# Design review: a minibinder against a RelE/ParE family toxin

The target is a type II toxin-antitoxin system RelE/ParE family toxin from Aeromicrobium sp.: MSDFRLSSAAEDGIVNILRQSHEVFGERVRLAYEALLTTSLHDAARHRDQPDIAIRRPELGDDVYVWHLRRSRDRSPGGAVKQPRHFVVYKIERDTILIGRVLHDSMELSRHFDDTAWE

The starting design is a 67-residue minibinder: SKYEVLRAVVEIAKKKKLKEKELKELLREGLEIYKKENGGLSEEEIEYVVDETVDLYFDFYPENYDQ

Structure prediction before any mutation:
Amino acid sequence: MSDFRLSSAAEDGIVNILRQSHEVFGERVRLAYEALLTTSLHDAARHRDQPDIAIRRPELGDDVYVWHLRRSRDRSPGGAVKQPRHFVVYKIERDTILIGRVLHDSMELSRHFDDTAWE
Amino acid sequence: SKYEVLRAVVEIAKKKKLKEKELKELLREGLEIYKKENGGLSEEEIEYVVDETVDLYFDFYPENYDQ
């Protein structure tokens, strides 16, 4: 059902977010964010079967989409992430959802996203 | 460790309800002191860690986000 792959940049970003959440904010915060991120990755992957959920961001490249973590908040256990402001950047290549980055919506996308994100 | 510095600043920010600019400045100051005493952090690494910490902070304490 969920058929996605993480790029190296996406993996590194997730590891960094979870490490910082744990070390700076504590285990409870890390667990809540980890659950939300996991739910969001699976929800973004549902695009393959439900393309009407897609939100396109063409300024980042052809067929580039985003999934904001707030869309998964109610499906995630816990709820300690009160106003999630991260989003998943992904695209579809040959029926595979490729996750390129996890970014905060305070960032300027063109400055924090380039072609290396997909590798 | 730098995480002890970040944690201490975050606790101050929570109590004083610091806004984004104030939080960034305090985090930067703390990490510069850490760097002077311990080495090991470049200016680029400091800015990265500051930005990531601020982002996570306002995900949990959004009431302080208003600039």

The target's site has a helical part, where polar Q20, S21 and E23 lie among the nonpolar or aromatic V24, F25, V29 and Y33. Strands supply H86, R101 and H104, and loops supply A80 to Q83 and M107.

All effects on binding described here, like the structures behind them, are computed predictions rather than laboratory measurements. Each variant is built on the best design so far, called the current lead, and compared with it. Swaps are always in the binder.

## D51→L

D51 sits in helix 3 of the starting design, which has no reliable placement on the target and so no contacts to read. The swap is a large predicted gain and becomes the current lead. L51 rests against target H104, suggesting that a nonpolar side chain suits this ring better than a carboxylate, which is costly to bury.

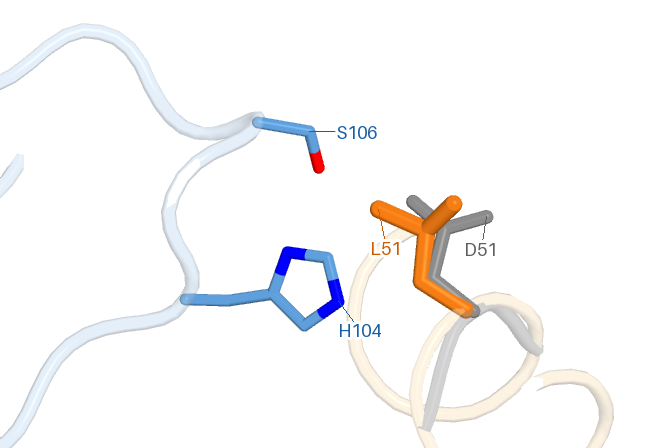
D51→L near target H104 and S106, with the old binder overlaid on the new pose, the old side chain gray, the new one orange and target residues blue. In every panel, a dashed line is a polar contact in that particular model; only those that persist from model to model count as bonds in the text.

## L56→F

L56, in helix 3, lies against target S21, F25, V29 and Y33. The variant scores about level with the current lead, which stays. Phenylalanine meets the same residues, so the patch seems to have room for a ring. The backbone hydrogen bond from binder V49 to target Q20 is lost.

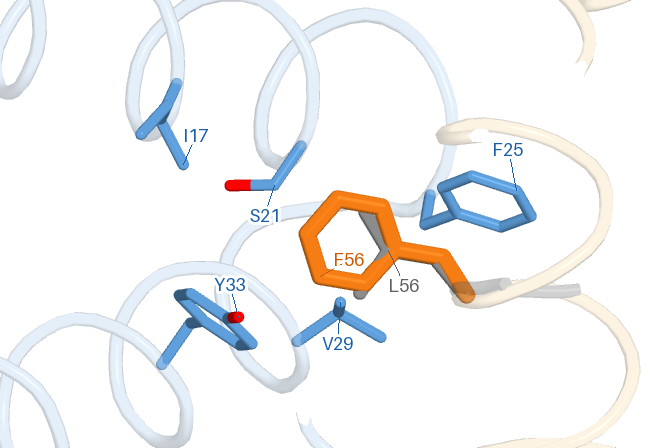
L56→F among target I17, S21, F25, V29 and Y33.

## D59→V

D59, in helix 3, touches target V81 and K82 and hydrogen bonds to the backbone of K82 and Q83. The variant scores far below the current lead. It has no dependable pose, plausibly because valine cannot accept the hydrogen bonds that tie the binder to this loop.

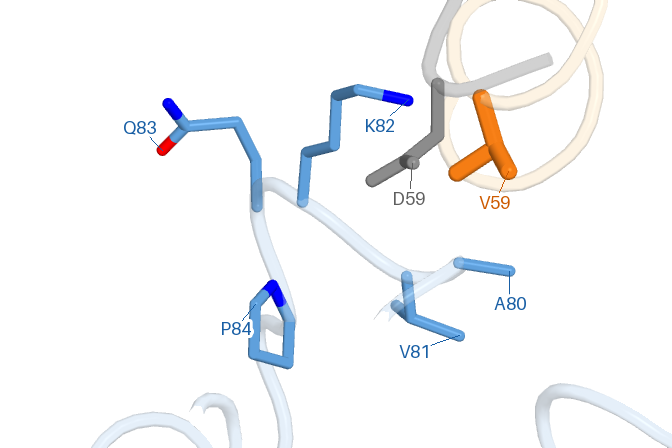
D59→V overlaid on the earlier design's pose, beside target A80 to P84.

## Y48→T

Y48, in helix 3, leans on target M107. The threonine variant is a poorer predicted binder. T48 keeps no consistent contact with the target, probably because it is too short to reach.

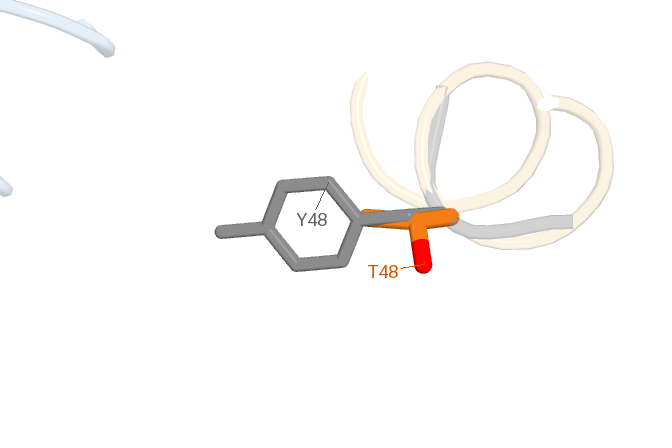
Y48→T, with the old binder overlaid on the new pose and no target residue near enough to draw.

## E44→H

E44, in helix 3, touches and hydrogen bonds to target H112. The swap is computed to be roughly neutral and is not kept. Histidine preserves both interactions, so this contact does not appear to need a negative charge.

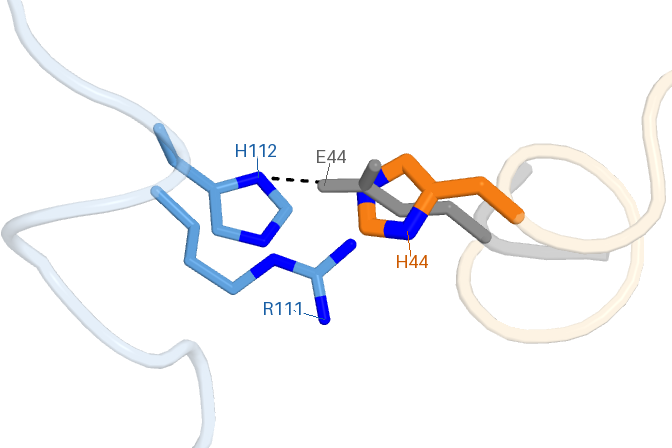
E44→H beside target R111 and H112.

## L56→Q

This swap puts an amide where leucine meets target S21, F25, V29 and Y33. Predicted binding hardly changes, and leucine stays. Q56 gives up V29 but hydrogen bonds to S21. Binder F60 gains contact with target Y33, while binder V49 loses its backbone bond to target Q20. These changes may offset one another.

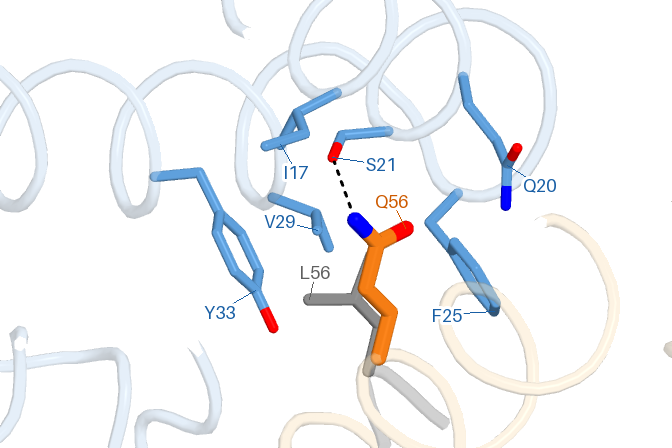
L56→Q among target Q20, S21, F25, V29 and Y33.

## Y48→E

Glutamate replaces the tyrosine lying against target M107. The result is a predicted loss. E48 still touches M107, so the contacts alone do not explain it, though a charge may be unwelcome beside methionine.

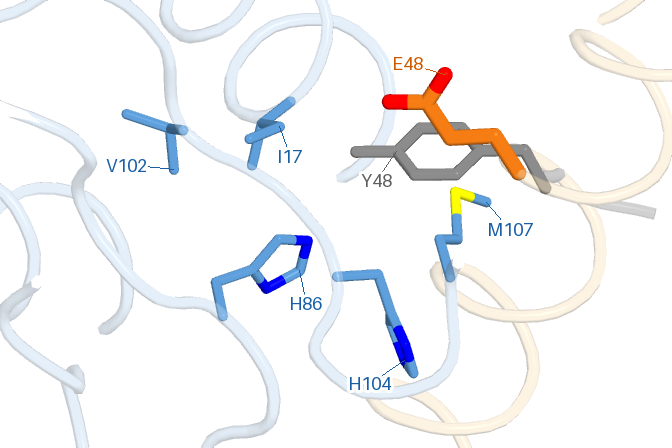
Y48→E near target H86, V102, H104 and M107.

## D59→K

This swap reverses the charge of the residue bonded to the backbone of target K82 and Q83. It is computed to be strongly unfavorable, and the binder can no longer be placed with confidence. Like valine, lysine lacks a side-chain acceptor for backbone NH groups, and target K82 may also repel it.

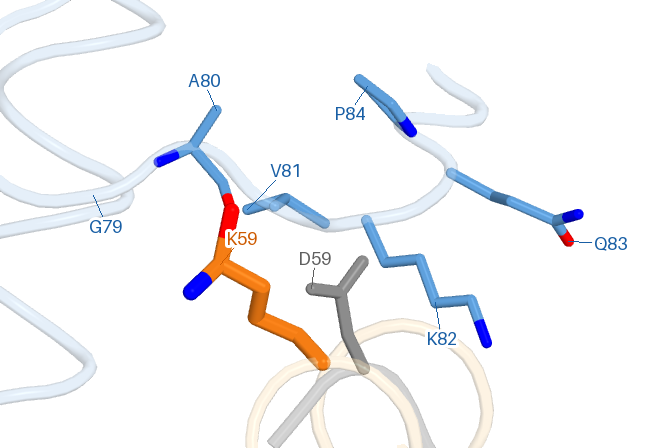
D59→K beside the target loop from G79 to P84.

## Y3→K

Y3, in helix 1, lies across target R19, Q20 and E23. The variant is a far poorer predicted binder, with no trustworthy pose. The ring's broad face probably matters, and lysine would also bring a positive charge close to R19.

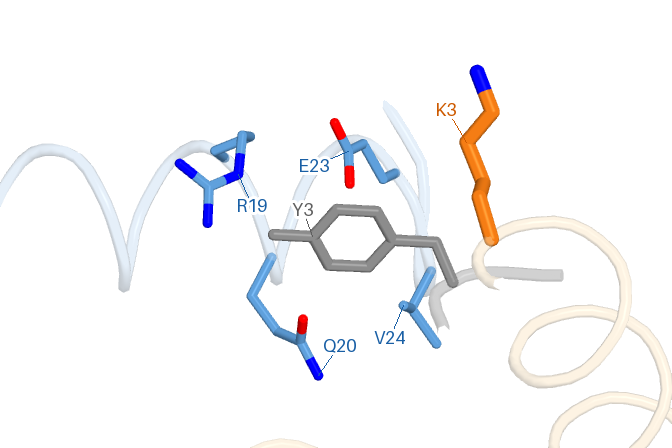
Y3→K beside target R19, Q20, E23 and V24.

## Y48→L

Leucine takes the place of the tyrosine on target M107. The variant scores above the current lead and replaces it. L48 touches target H104 as well as M107, although binder V49 loses its backbone bond to target Q20. Given the threonine and glutamate results, the position seems to favor a nonpolar side chain with some reach.

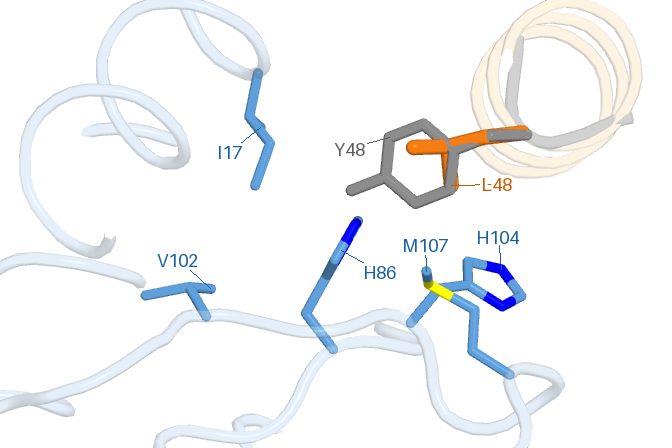
Y48→L near target H86, V102, H104 and M107.

## L56→I

The leucine facing target S21, F25, V29 and Y33 becomes its isomer. The prediction is essentially unchanged, so the current lead stands. I56 loses V29, while binder D55 gains a salt bridge to target R85. The position again looks tolerant.

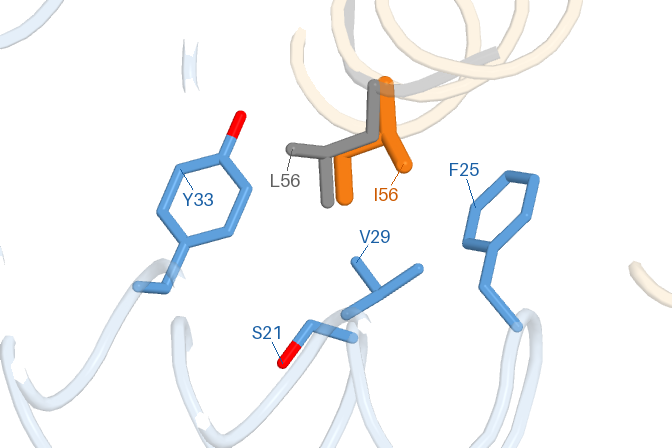
L56→I among target S21, F25, V29 and Y33.

## R7→K + F60→R

R7, in helix 1, touches target V24 and holds E23 through a salt bridge and a hydrogen bond to its backbone. F60, in helix 3, covers target V29, A32, A80 and V81. Together the swaps give a large predicted loss.

K7 keeps only V24, and R60 touches just target F25 and V29. Binder L56 loses V29, though binder V49 regains its bond to target Q20. Releasing E23 and putting a charge on a nonpolar patch could both hurt, and neither is tested alone.

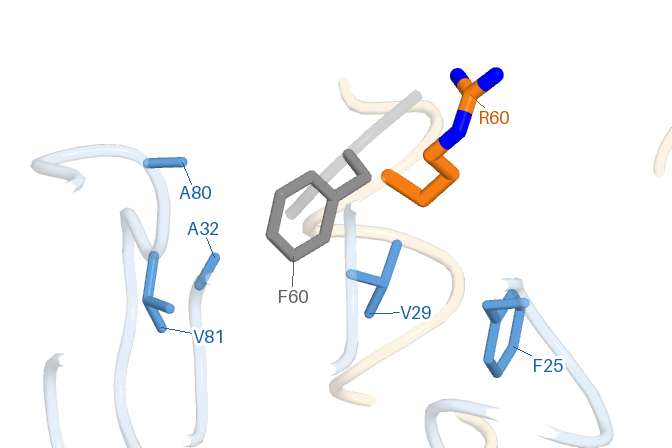
F60→R among target F25, V29, A32, A80 and V81.

## Y3→G + V49→T

Y3 covers target R19, Q20 and E23, and V49, in helix 3, also touches Q20. The pair scores far below the current lead. G3 only grazes target E23 and V24, and T49 scarcely reaches Q20. Binder R7 loses its E23 salt bridge and V24 contact, and binder L56 loses target V29, although binder D55 pairs with target R85. Losing the ring is a plausible cause, given Y3→K, but V49→T may contribute.

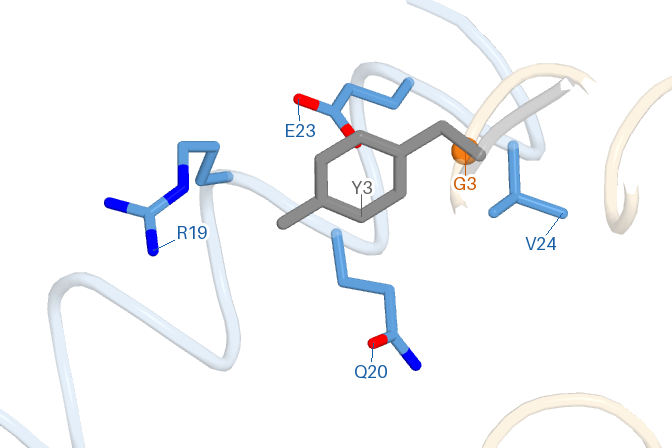
Y3→G beside target R19, Q20, E23 and V24.

## E52→T

E52, in helix 3, touches and hydrogen bonds to target H86. The swap is computed to be favorable and joins the current lead. T52 keeps both interactions and adds contact with target Q20. Binder E44 gains a salt bridge to target R101, and binder E47 now touches target M107 and hydrogen bonds to H112. The shorter side chain may let the helix settle closer.

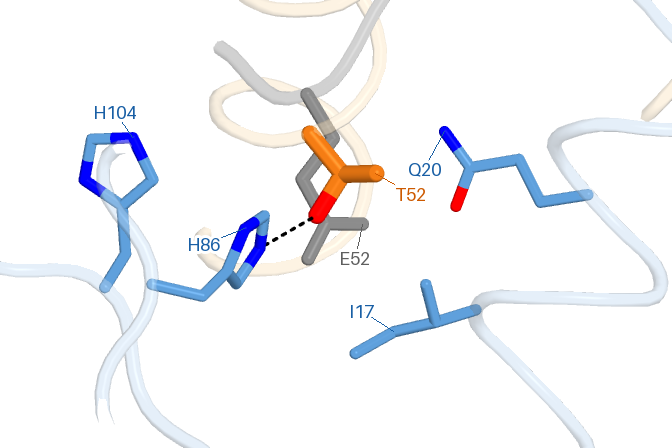
E52→T among target I17, Q20, H86 and H104.

## E4→A

E4, in helix 1, has no persistent contact with the target. The variant scores about the same as the current lead and is set aside. Alanine makes no lasting contact either, as expected for a position outside the interface.

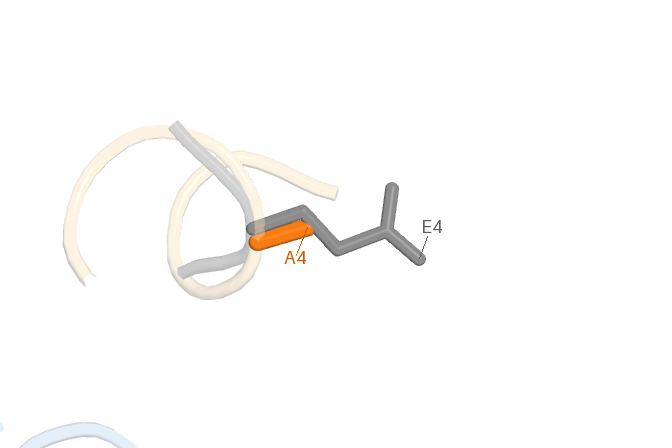
E4→A, with no target residue close enough to show.

## L48→V

In the current lead, L48 rests on target M107. Shortening it brings a predicted loss. V48 still touches M107, but binder E47 no longer does, and binder T52 loses both its packing and its hydrogen bond with target H86. Leucine's length may help seat the surrounding helix.

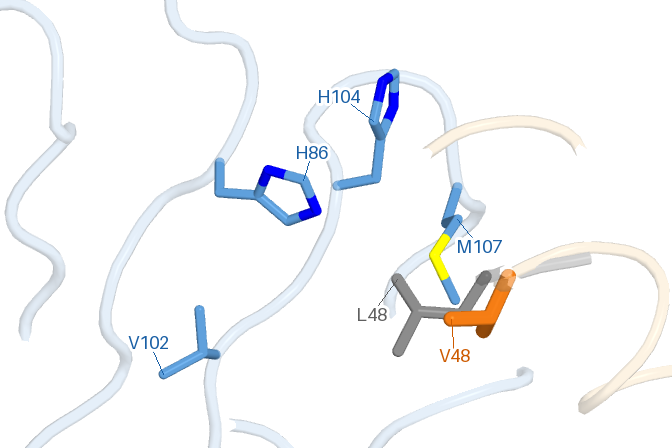
L48→V near target H86, V102, H104 and M107.

## R7→H + T52→S

R7 engages target E23 and V24, while T52 touches target Q20 and H86 and hydrogen bonds to the latter. This variant is a much poorer predicted binder. H7 retains only V24, and S52 only the H86 hydrogen bond. Binder E47 loses target M107 and H112, and binder V49 stops packing against Q20, while binder D55 gains a salt bridge to target R85. The loss of E23 recalls the R7→K pair, but threonine's missing methyl could matter too.

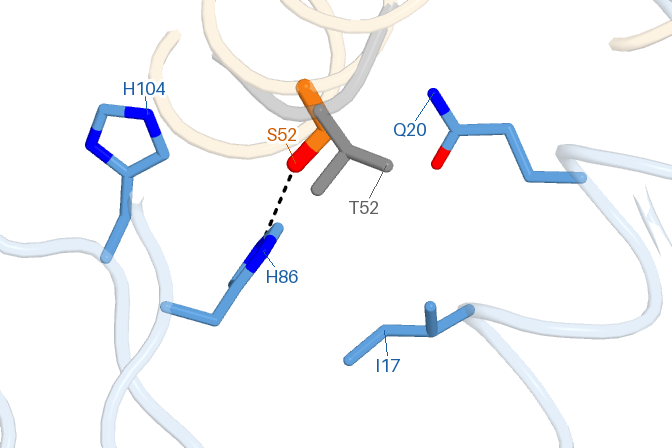
T52→S among target I17, Q20, H86 and H104.

## V49→R + L56→I

In the current lead, V49 touches target Q20 and makes a backbone hydrogen bond to it, while L56 meets target S21, F25, V29 and Y33. The pair yields a better predicted binder, and both swaps are kept.

R49 preserves valine's interactions, adds a hydrogen bond to Q20 and reaches target N16. I56 keeps leucine's partners, and binder F60 gains Y33. Binder E44 loses its packing against target H112, binder E47 its hydrogen bond there, and binder L51 its contact with target M107. Since L56→I alone is neutral in an earlier lead, arginine is the likelier source of the gain, though it is never tested separately.

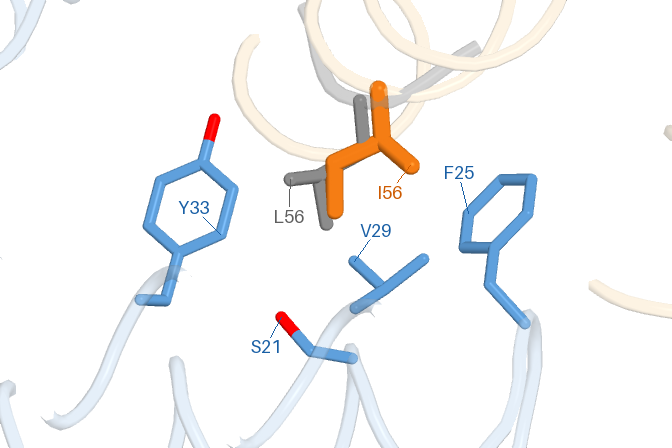
L56→I beside target S21, F25, V29 and Y33.

## The resulting design

The best design overall carries Y48→L + V49→R + D51→L + E52→T + L56→I. It scores far above the start, and its interface is predicted with confidence.

Its sequence is: SKYEVLRAVVEIAKKKKLKEKELKELLREGLEIYKKENGGLSEEEIELRVLTTVDIYFDFYPENYDQ

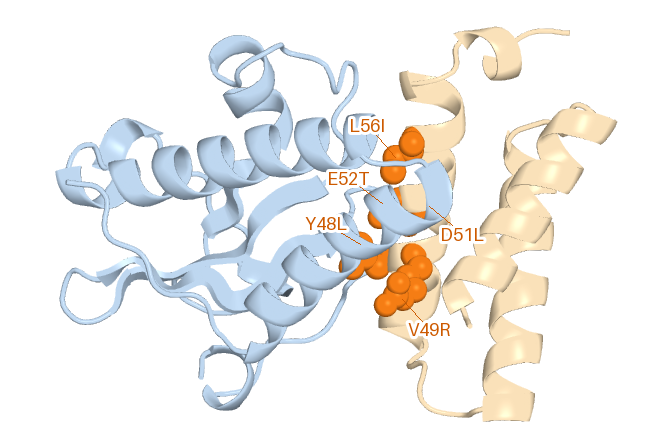
The whole final complex, with the target pale blue, the binder pale orange and side chains that differ from the start as orange spheres.

## What this target wants from a binder

Along binder helix 3, the predictions favor leucines at 48 and 51, facing the target stretch from L103 to M107. D51→L is the swap that first gives a reliable pose. Beside them, the predictions favor a compact hydrogen bonding residue, T52, at target H86, and probably a long donor, R49, at target Q20.

They also favor keeping aspartate at 59 for the backbone of target K82 and Q83, and tyrosine at 3 across target R19, Q20 and E23. Binder R7 at target E23 and binder F60 on the nonpolar patch around target V29 look worth preserving, although that evidence comes only from paired swaps.

There is more freedom at binder position 56, which accepts leucine, isoleucine, phenylalanine or glutamine, and the swaps tried at 4 and 44 change little. The predictions argue against a short or acidic side chain at 48, aspartate at 51, removing the ring at 3, and giving up the hydrogen bond acceptor at 59.